Substitutions in an antibody Fv against S-adenosylmethionine decarboxylase

The target is the S-adenosylmethionine decarboxylase proenzyme from Bacillota, the precursor of an enzyme of polyamine synthesis. The sequence used may cover just one domain.

Target: MAYSTYGRHITMDLREVAFEKLNDVRFLKEVMYEAAAQCGATVVGESFVQFSPQGVTGVLVLSESHLSIHTYPEEGFAAIDCYTCGYTVDPAVACDYLKAALGGRVVGYRALRRGSGAIEDLTTLHLAAANN

The site is mostly helical, with charged side chains beside hydrophobic ones. All structures and binding effects described here come from computation, not from measurement.

Starting Fv: VH: EVQLVESGGGLVQPGGSLRLSCAASGFDVIDDYMNWVRQAPGKGLEWVSYIFLLSTRSYYADSVKGRFTISRDNAKNSLYLQMNSLRAEDTAVYYCARRGSGSSSPGDFGHWGQGTLVTVSS VL: DIQLTQSPSSLSASVGDRVTITCQASQDIDDYLNWYQQKPGKAPKLLIYDASKLQTGVPSRFSGSGSGTDFTFTISSLQPEDIATYYCQQDDVGTPSTFGGGTKVEIK

Structure prediction before any mutation:
């Protein structure tokens, strides 16, 4: 099995998410760990910060790369990104779980293929598949 | 108000099977962190299994892995524990427990049912 | 699994006494430690969550402190209705939950 630089990267922005969800560092850590588990990723490290007066930044370091979130509870807004290396862990699975757990409305989404020298935008194909 | 009611306990022989149920009201089981916890007579508390919100993934204590299966039925708002290959050391009161996080009503941390007794004896 | 060492296993105290129970984790669990009260024949009742936060409806004589590996539960003035067994529980993210061995509290 050849080693490769192939990766998939999803960025997803949510609005209309409940303030108390976005300002709860323990809740966000719990749902991010479950999102990683749902897609079959292995967590090898983490960094989560609860800001004053509100807001959370969290990153899980995965064997397969990372999952991150940045929240603005006063705006009902979360910026999420999930990058996974290789072919076996699908970042869309993690993002789908996070959307379901957080709720709200997707207001931004990009699905990218990386590692071949060009960054390929596959968003249209991803959205067509997700809407099935 | 939040209520959890366990049922399905009873006397069973070693190697037998039993299915425990937990009927929930006052919240939706899909939205919360649901657990089974047991307590052998005269002993301390032992976590058995949990299932996390919106997840089909389940987690088990080593002592029950491969023998017990946690599940939920969101339409019936119920949690289940299927117990197979029962052993004498599985004798305990089994509690259904909720630990809300991020989606709970104020003051709704740590709700427990009354427990159901499982006795595994020849 | 994260092991919790709870001390003492039992104690006797007079009404009005300050009671202290300790719980030590085998690894850093931040503040993800809970305290429960259990009376004979009853389900456990959550008193303290996230090391120091008082559950709604719990009297203010109950308190908790600590983080990392060393945690303390305190009853500032023991009352007759506080006779029970007390348990700590770690609930760290990404690991199976575990309970301490319990502390039986009795009145002298």

Numbering runs sequentially along each chain. Binder residues carry a VH or VL label, and unlabelled residues belong to the target. In the starting model, CDR-H2 lies against E34, Q38 and Y97, while the VL loops gather around R26 and K29. Each design modifies the running best, initially this Fv.

Design 1. The substitutions are L to I at VH 53, F to L at VH 109 and S to D at VL 52. Only VH L53 has a steady contact, a backbone hydrogen bond to Y97. Introducing them is predicted to decrease affinity. The variant has no reliable pose, so its contacts cannot explain the loss.

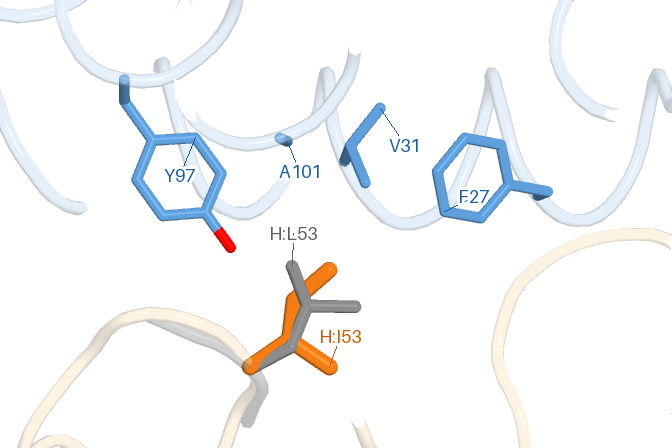
L to I at VH 53 near F27, V31, Y97 and A101, with the old side chain gray, the new one orange and target residues blue. In every panel, a dashed line is a polar contact in that particular model; the text goes by what most predictions agree on, which may be fewer bonds.

Design 2. This takes L to R at VH 54, Y to D at VL 32 and V to I at VL 93. VH L54 rests on A100 and A101, VL Y32 lies against R26 and hydrogen bonds to K29, and VL V93 touches K29, E30 and Y33. Versus the running best, the variant is predicted to bind more weakly. Its placement is uncertain, but swapping two packing residues for charged ones is a plausible cost.

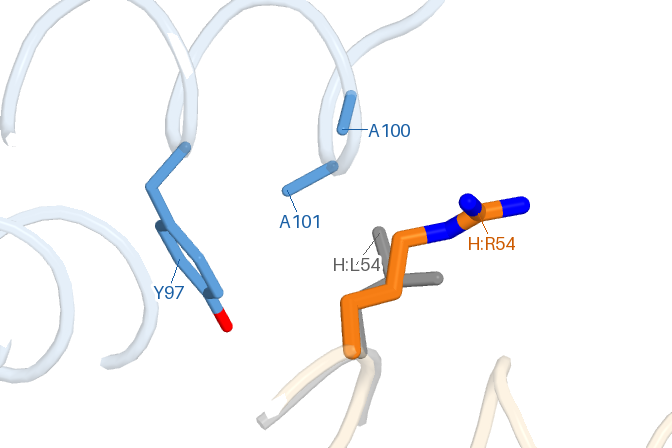
L to R at VH 54, with Y97, A100 and A101.

Design 3. Here we have L to S at VH 53, plus D to Y at VL 91, V to L at VL 93 and G to E at VL 94. VH L53 bonds to Y97, and VL D91 holds R26 by a salt bridge and a backbone hydrogen bond. VL V93 covers K29, E30 and Y33, which VL G94 grazes. As a result of these substitutions, computed affinity decreases. No convincing pose emerges. Tyrosine cannot supply the salt bridge, though that is only one suspect.

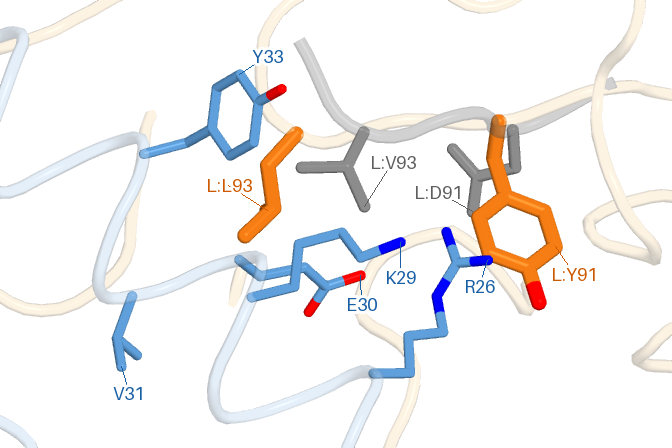
V to L at VL 93 and D to Y at VL 91, overlaid on the earlier pose, with R26, K29, E30, V31 and Y33.

Design 4. L to I at VH 53, the residue bonded to Y97, is paired with P to A at VH 106, which has no steady contact. Assuming the binder acquires both, the complex is expected to be less stable. The model cannot place this variant with confidence, and the cause stays open.

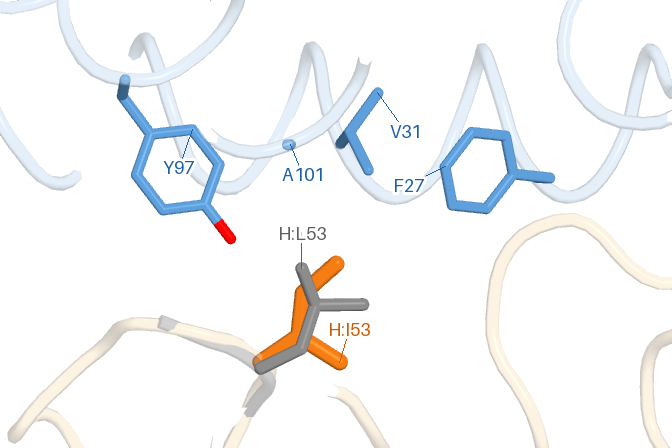
L to I at VH 53, with F27, V31, Y97 and A101.

Design 5. The substitutions are S to P at VH 101, which brushes F27, and V to P at VL 93, which sits on K29, E30 and Y33. Introducing the pair lowers predicted affinity. Proline restricts a loop's backbone, but without a dependable pose there is no telling whether that matters here.

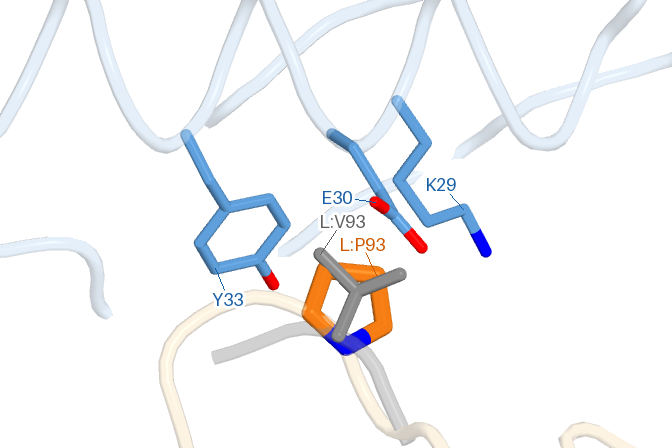
V to P at VL 93, with K29, E30 and Y33.

Design 6. This combines L to I at VH 53, Y to F at VH 59 and V to D at VL 93. The old residues respectively bond to Y97, bond to E34 and lie against K29, E30 and Y33. The variant is predicted to bind more weakly than the running best. Its pose is unresolved. Phenylalanine lacks the hydroxyl for E34, and aspartate could repel E30, so either may contribute.

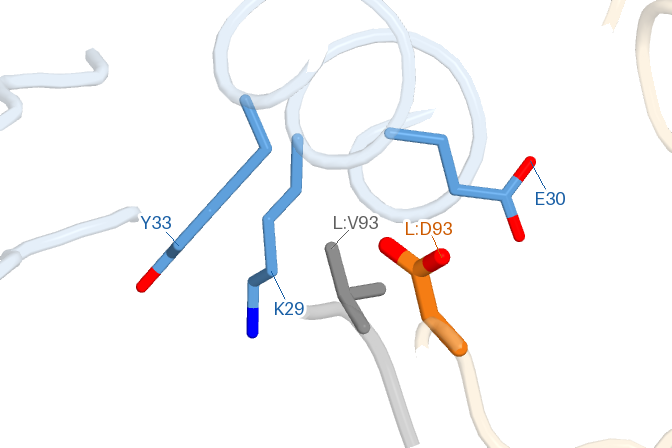
V to D at VL 93, with K29, E30 and Y33.

Design 7. Next come L to Q at VH 53, R to M at VH 57 and G to N at VL 94. VH L53 bonds to Y97, VH R57 leans on A37 and Q38, and VL G94 skims Y33. With these substitutions, modelled affinity decreases. There is no trustworthy pose from which to read a reason.

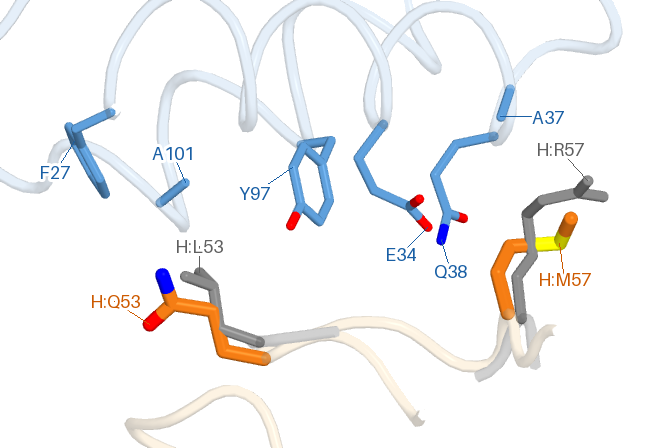
R to M at VH 57 and L to Q at VH 53, overlaid on the earlier pose, with F27, E34, A37, Q38, Y97 and A101.

Design 8. Y to F at VH 59 comes with D to Q at VL 91. The old residues bond to E34 and R26, respectively. If the binder acquires both, the complex is predicted to be less stable. The pose is uncertain, but losing a hydroxyl and a complementary charge together could loosen both chains' hold.

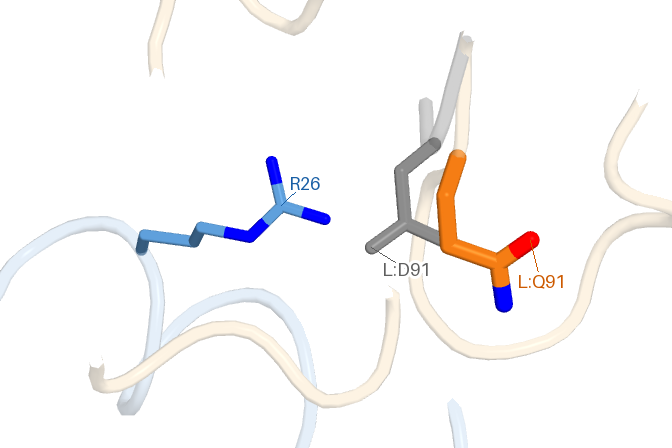
D to Q at VL 91, overlaid on the earlier pose, with R26.

Design 9. This takes F to Y at VH 52, R to D at VH 57, G to D at VH 102 and G to I at VL 94. VH F52 nestles against E30, V31, E34 and Y97, and VH R57 against A37 and Q38. VH G102 grazes E20, K21, D24 and F27, and VL G94 grazes Y33. Introducing the set decreases predicted affinity. No firm pose results, although adding aspartates near acidic target residues may be unfavorable.

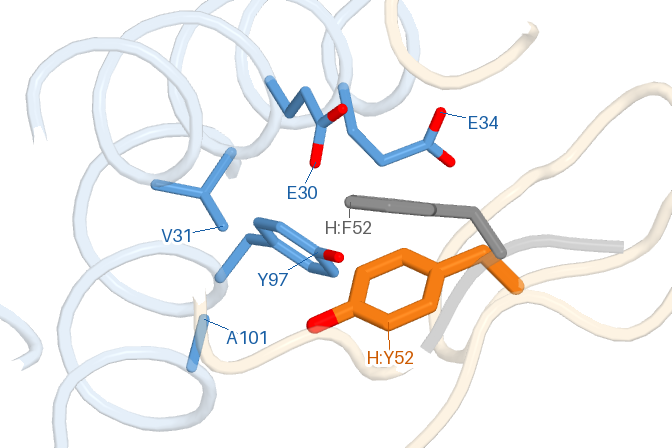
F to Y at VH 52, overlaid on the earlier pose, with E30, V31, E34, Y97 and A101.

Design 10. The substitutions are Y to K at VH 33, which has no steady contact, and R to N at VH 57, which lies on A37 and Q38. So, versus the running best, this variant is predicted to bind far tighter, and it takes over. VH N57 hydrogen bonds to E34, and VL D91 now also packs against R26. A short, neutral donor plausibly suits the E34 carboxylate. VH K33 sits near the like-charged R26, hardly an obvious benefit, but the two effects cannot be separated.

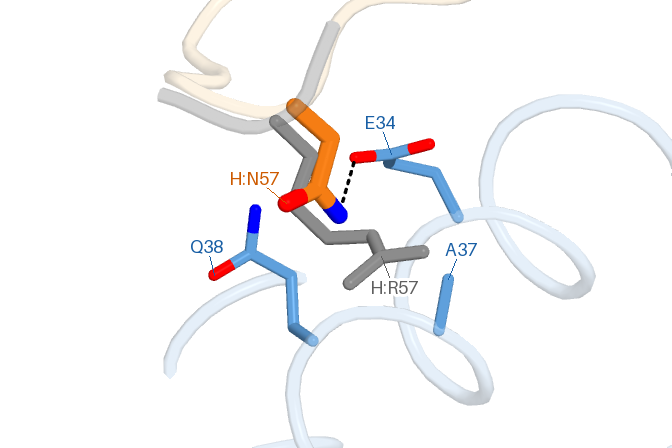
R to N at VH 57, with E34, A37 and Q38.

Design 11. Here we have N to D at VH 57, R to Y at VH 99 and G to L at VH 102. VH N57 bonds to E34, VH R99 now lies against R26 and forms a salt bridge with E30, and VH G102 skims E20, K21, D24 and F27. As a result, computed affinity decreases. VH D57 puts negative charge against E34, VH Y99 makes no steady contact, and VL Y32 stops packing on K29. These costs apparently outweigh VH L102 packing on E20, K21 and F27 and new bonds from VH S103 to D24.

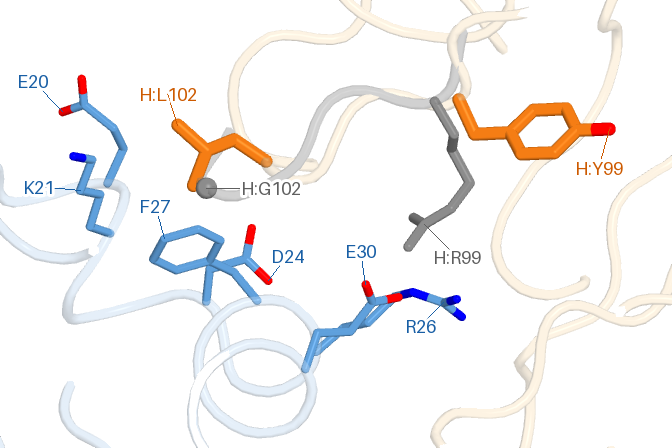
G to L at VH 102 and R to Y at VH 99, with E20, K21, D24, R26, F27 and E30.

Design 12. The only substitution is S to P at VH 101, where serine now touches F27 and hydrogen bonds to E30. Assuming the binder acquires it, the complex is expected to be more stable, and this becomes the running best. Proline keeps the F27 contact, while the backbones of VH G102 and VH S103 gain bonds to E30 and D24. VH R99 loses its E30 salt bridge and R26 packing. Proline probably shapes CDR-H3 for these backbone bonds. It also appeared in design 5, so its partner substitution or the background seems to matter.

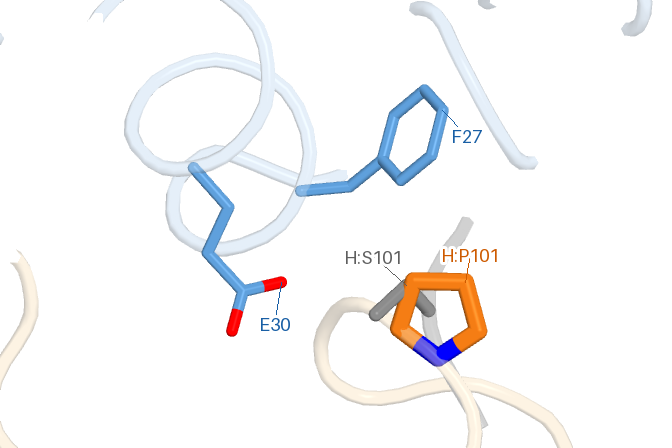
S to P at VH 101, with F27 and E30.

Design 13. This combines S to D at VH 55, G to M at VH 102, S to L at VH 104 and G to N at VL 94. VH S55 bonds to E34 and Q38, and the VH G102 backbone to E30. VH S104 and VL G94 only brush D24 and Y33, respectively. Introducing them sharply decreases predicted affinity. VH D55 has no steady contact, and VH M102 trades the E30 bond for packing on E20, K21 and F27. VH L104 reaches D24, VL N94 reaches Y33 and VH R99 regains E30, but these gains seemingly cannot replace the lost hydrogen bonds.

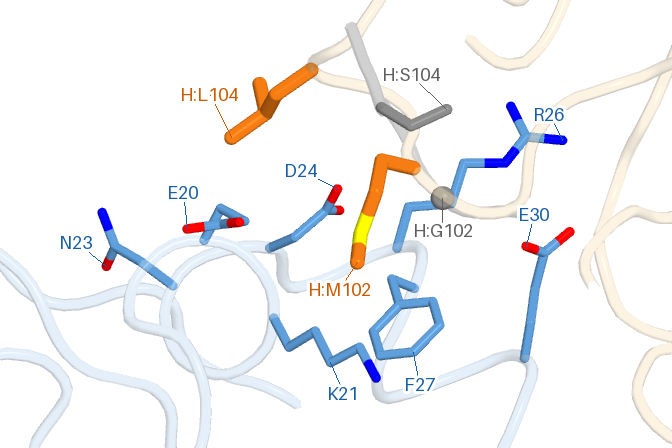
G to M at VH 102 and S to L at VH 104, with E20, K21, N23, D24, R26, F27 and E30.

Design 14. L to I at VH 53 joins D to E at VL 30, V to P at VL 93 and P to L at VL 96. VH L53 bonds to Y97, VL D30 pairs with K29, VL V93 touches R26, K29, E30 and Y33, and VL P96 has no steady contact. Versus the running best, the variant is predicted to bind tighter, so all four carry forward. The Y97 bond and K29 salt bridge survive, though VL E30 approaches the acidic E46. VL P93 keeps its predecessor's contacts except Y33, and VH S103 adds a bond to D24. No single cause stands out, but VH I53 and VL P93, both seen in earlier losing designs, appear tolerated here.

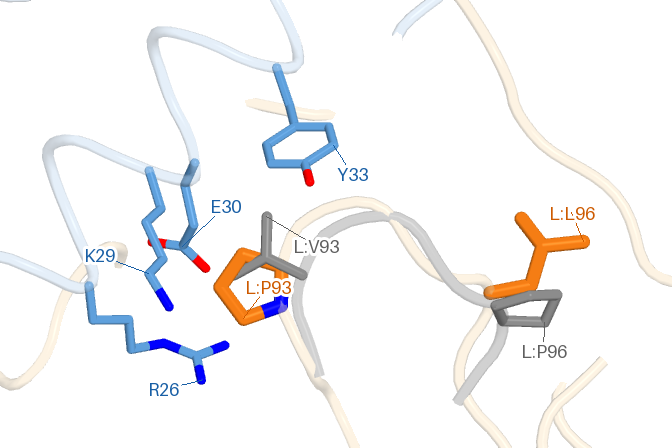
V to P at VL 93 and P to L at VL 96, with R26, K29, E30 and Y33.

Design 15. The substitutions are F to I at VH 52, N to V at VH 57 and P to Y at VH 101. VH F52 rests on E30, V31 and E34, VH N57 bonds to E34, and VH P101 touches F27. As a result, modelled affinity falls steeply. VH I52 touches only E34 and Y97, and VH V57 meets Q38 without a hydrogen bond. VH Y101 spreads over F27, E30, V31 and E34, bonding to the last, while VH S55 loses E34. Disruption of the CDR-H2 bonds to E34 is a likely cost, despite regained salt bridges to E30 and R26.

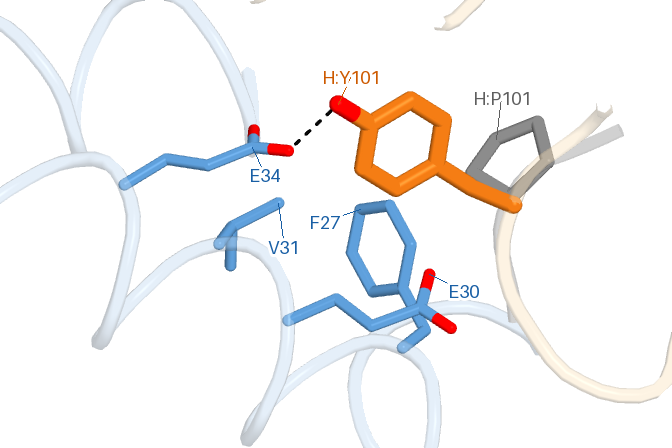
P to Y at VH 101, with F27, E30, V31 and E34.

Design 16. This takes I to D at VH 30, S to G at VH 58 and P to A at VH 106, none of which steadily contacts the target. If the binder acquires them, the complex is predicted to be more stable, making this the running best. The new residues also stay off the target. VL D50 recovers its R26 salt bridge, while VH S103 loses its extra bond to D24 and VL P93 leaves R26. The contacts do not clearly explain the gain, which may come from altered loop shape.

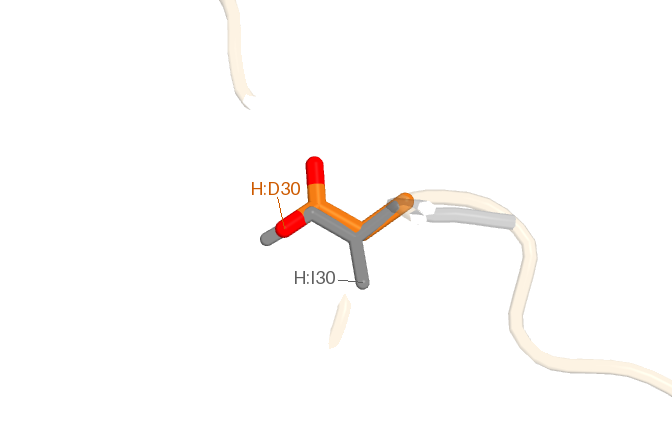
I to D at VH 30, with no target residue near enough to draw.

Design 17. The substitution is S to T at VH 55, where serine packs against E34 and bonds to E34 and Q38. Introducing it leaves predicted affinity about unchanged, so the running best keeps serine. Threonine makes the same contacts, suggesting that the hydroxyl does the work and the extra methyl is simply tolerated.

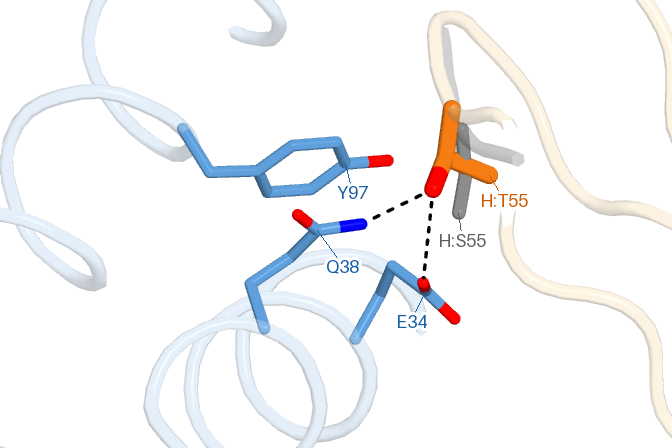
S to T at VH 55, with E34, Q38 and Y97.

The overall best is design 16, which has a confidently modelled interface and is predicted to bind far better than the start. It carries D30, K33, I53, N57, G58, P101 and A106 in VH, and E30, P93 and L96 in VL.

Final Fv: VH: EVQLVESGGGLVQPGGSLRLSCAASGFDVDDDKMNWVRQAPGKGLEWVSYIFILSTNGYYADSVKGRFTISRDNAKNSLYLQMNSLRAEDTAVYYCARRGPGSSSAGDFGHWGQGTLVTVSS VL: DIQLTQSPSSLSASVGDRVTITCQASQDIEDYLNWYQQKPGKAPKLLIYDASKLQTGVPSRFSGSGSGTDFTFTISSLQPEDIATYYCQQDDPGTLSTFGGGTKVEIK

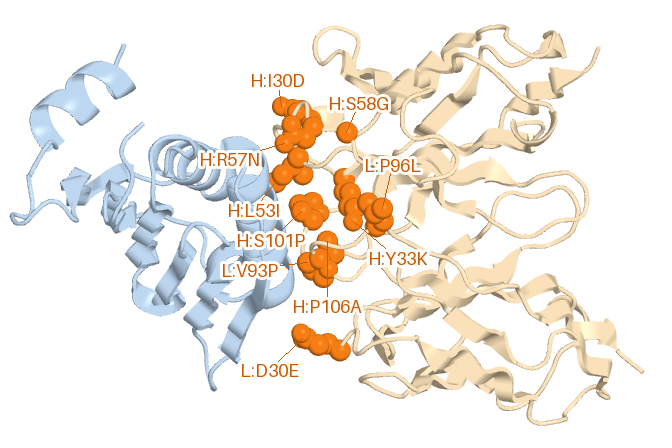
The final complex, with the target pale blue, the binder pale orange and side chains that differ from the start as orange spheres.

So what does this target want? The predictions favor neutral hydrogen bond donors around E34: serine or threonine at VH 55, asparagine at VH 57 and tyrosine at VH 59. Beside them, the best model uses hydrophobic side chains, with VH F52 on E30, V31 and E34 and VH L54 on A100 and A101, while the VH I53 backbone bonds to Y97. In CDR-H3, the predictions favor proline at VH 101 against F27, followed by small residues whose backbones reach E30 and D24. The basic R26 and K29 are met by acids at VL 30, 50 and 91, with packing from VL Y32 and VL P93.

The predictions argue against aspartate at VH 55 or 57, bulky residues at VH 102, and removing the acid at VL 91. These warnings come from combined substitutions, so they are less certain than the single substitutions at VH 101 and VH 55. Where modelled contacts can be compared, extra packing does not appear to make up for disturbing the hydrogen bonds around E34.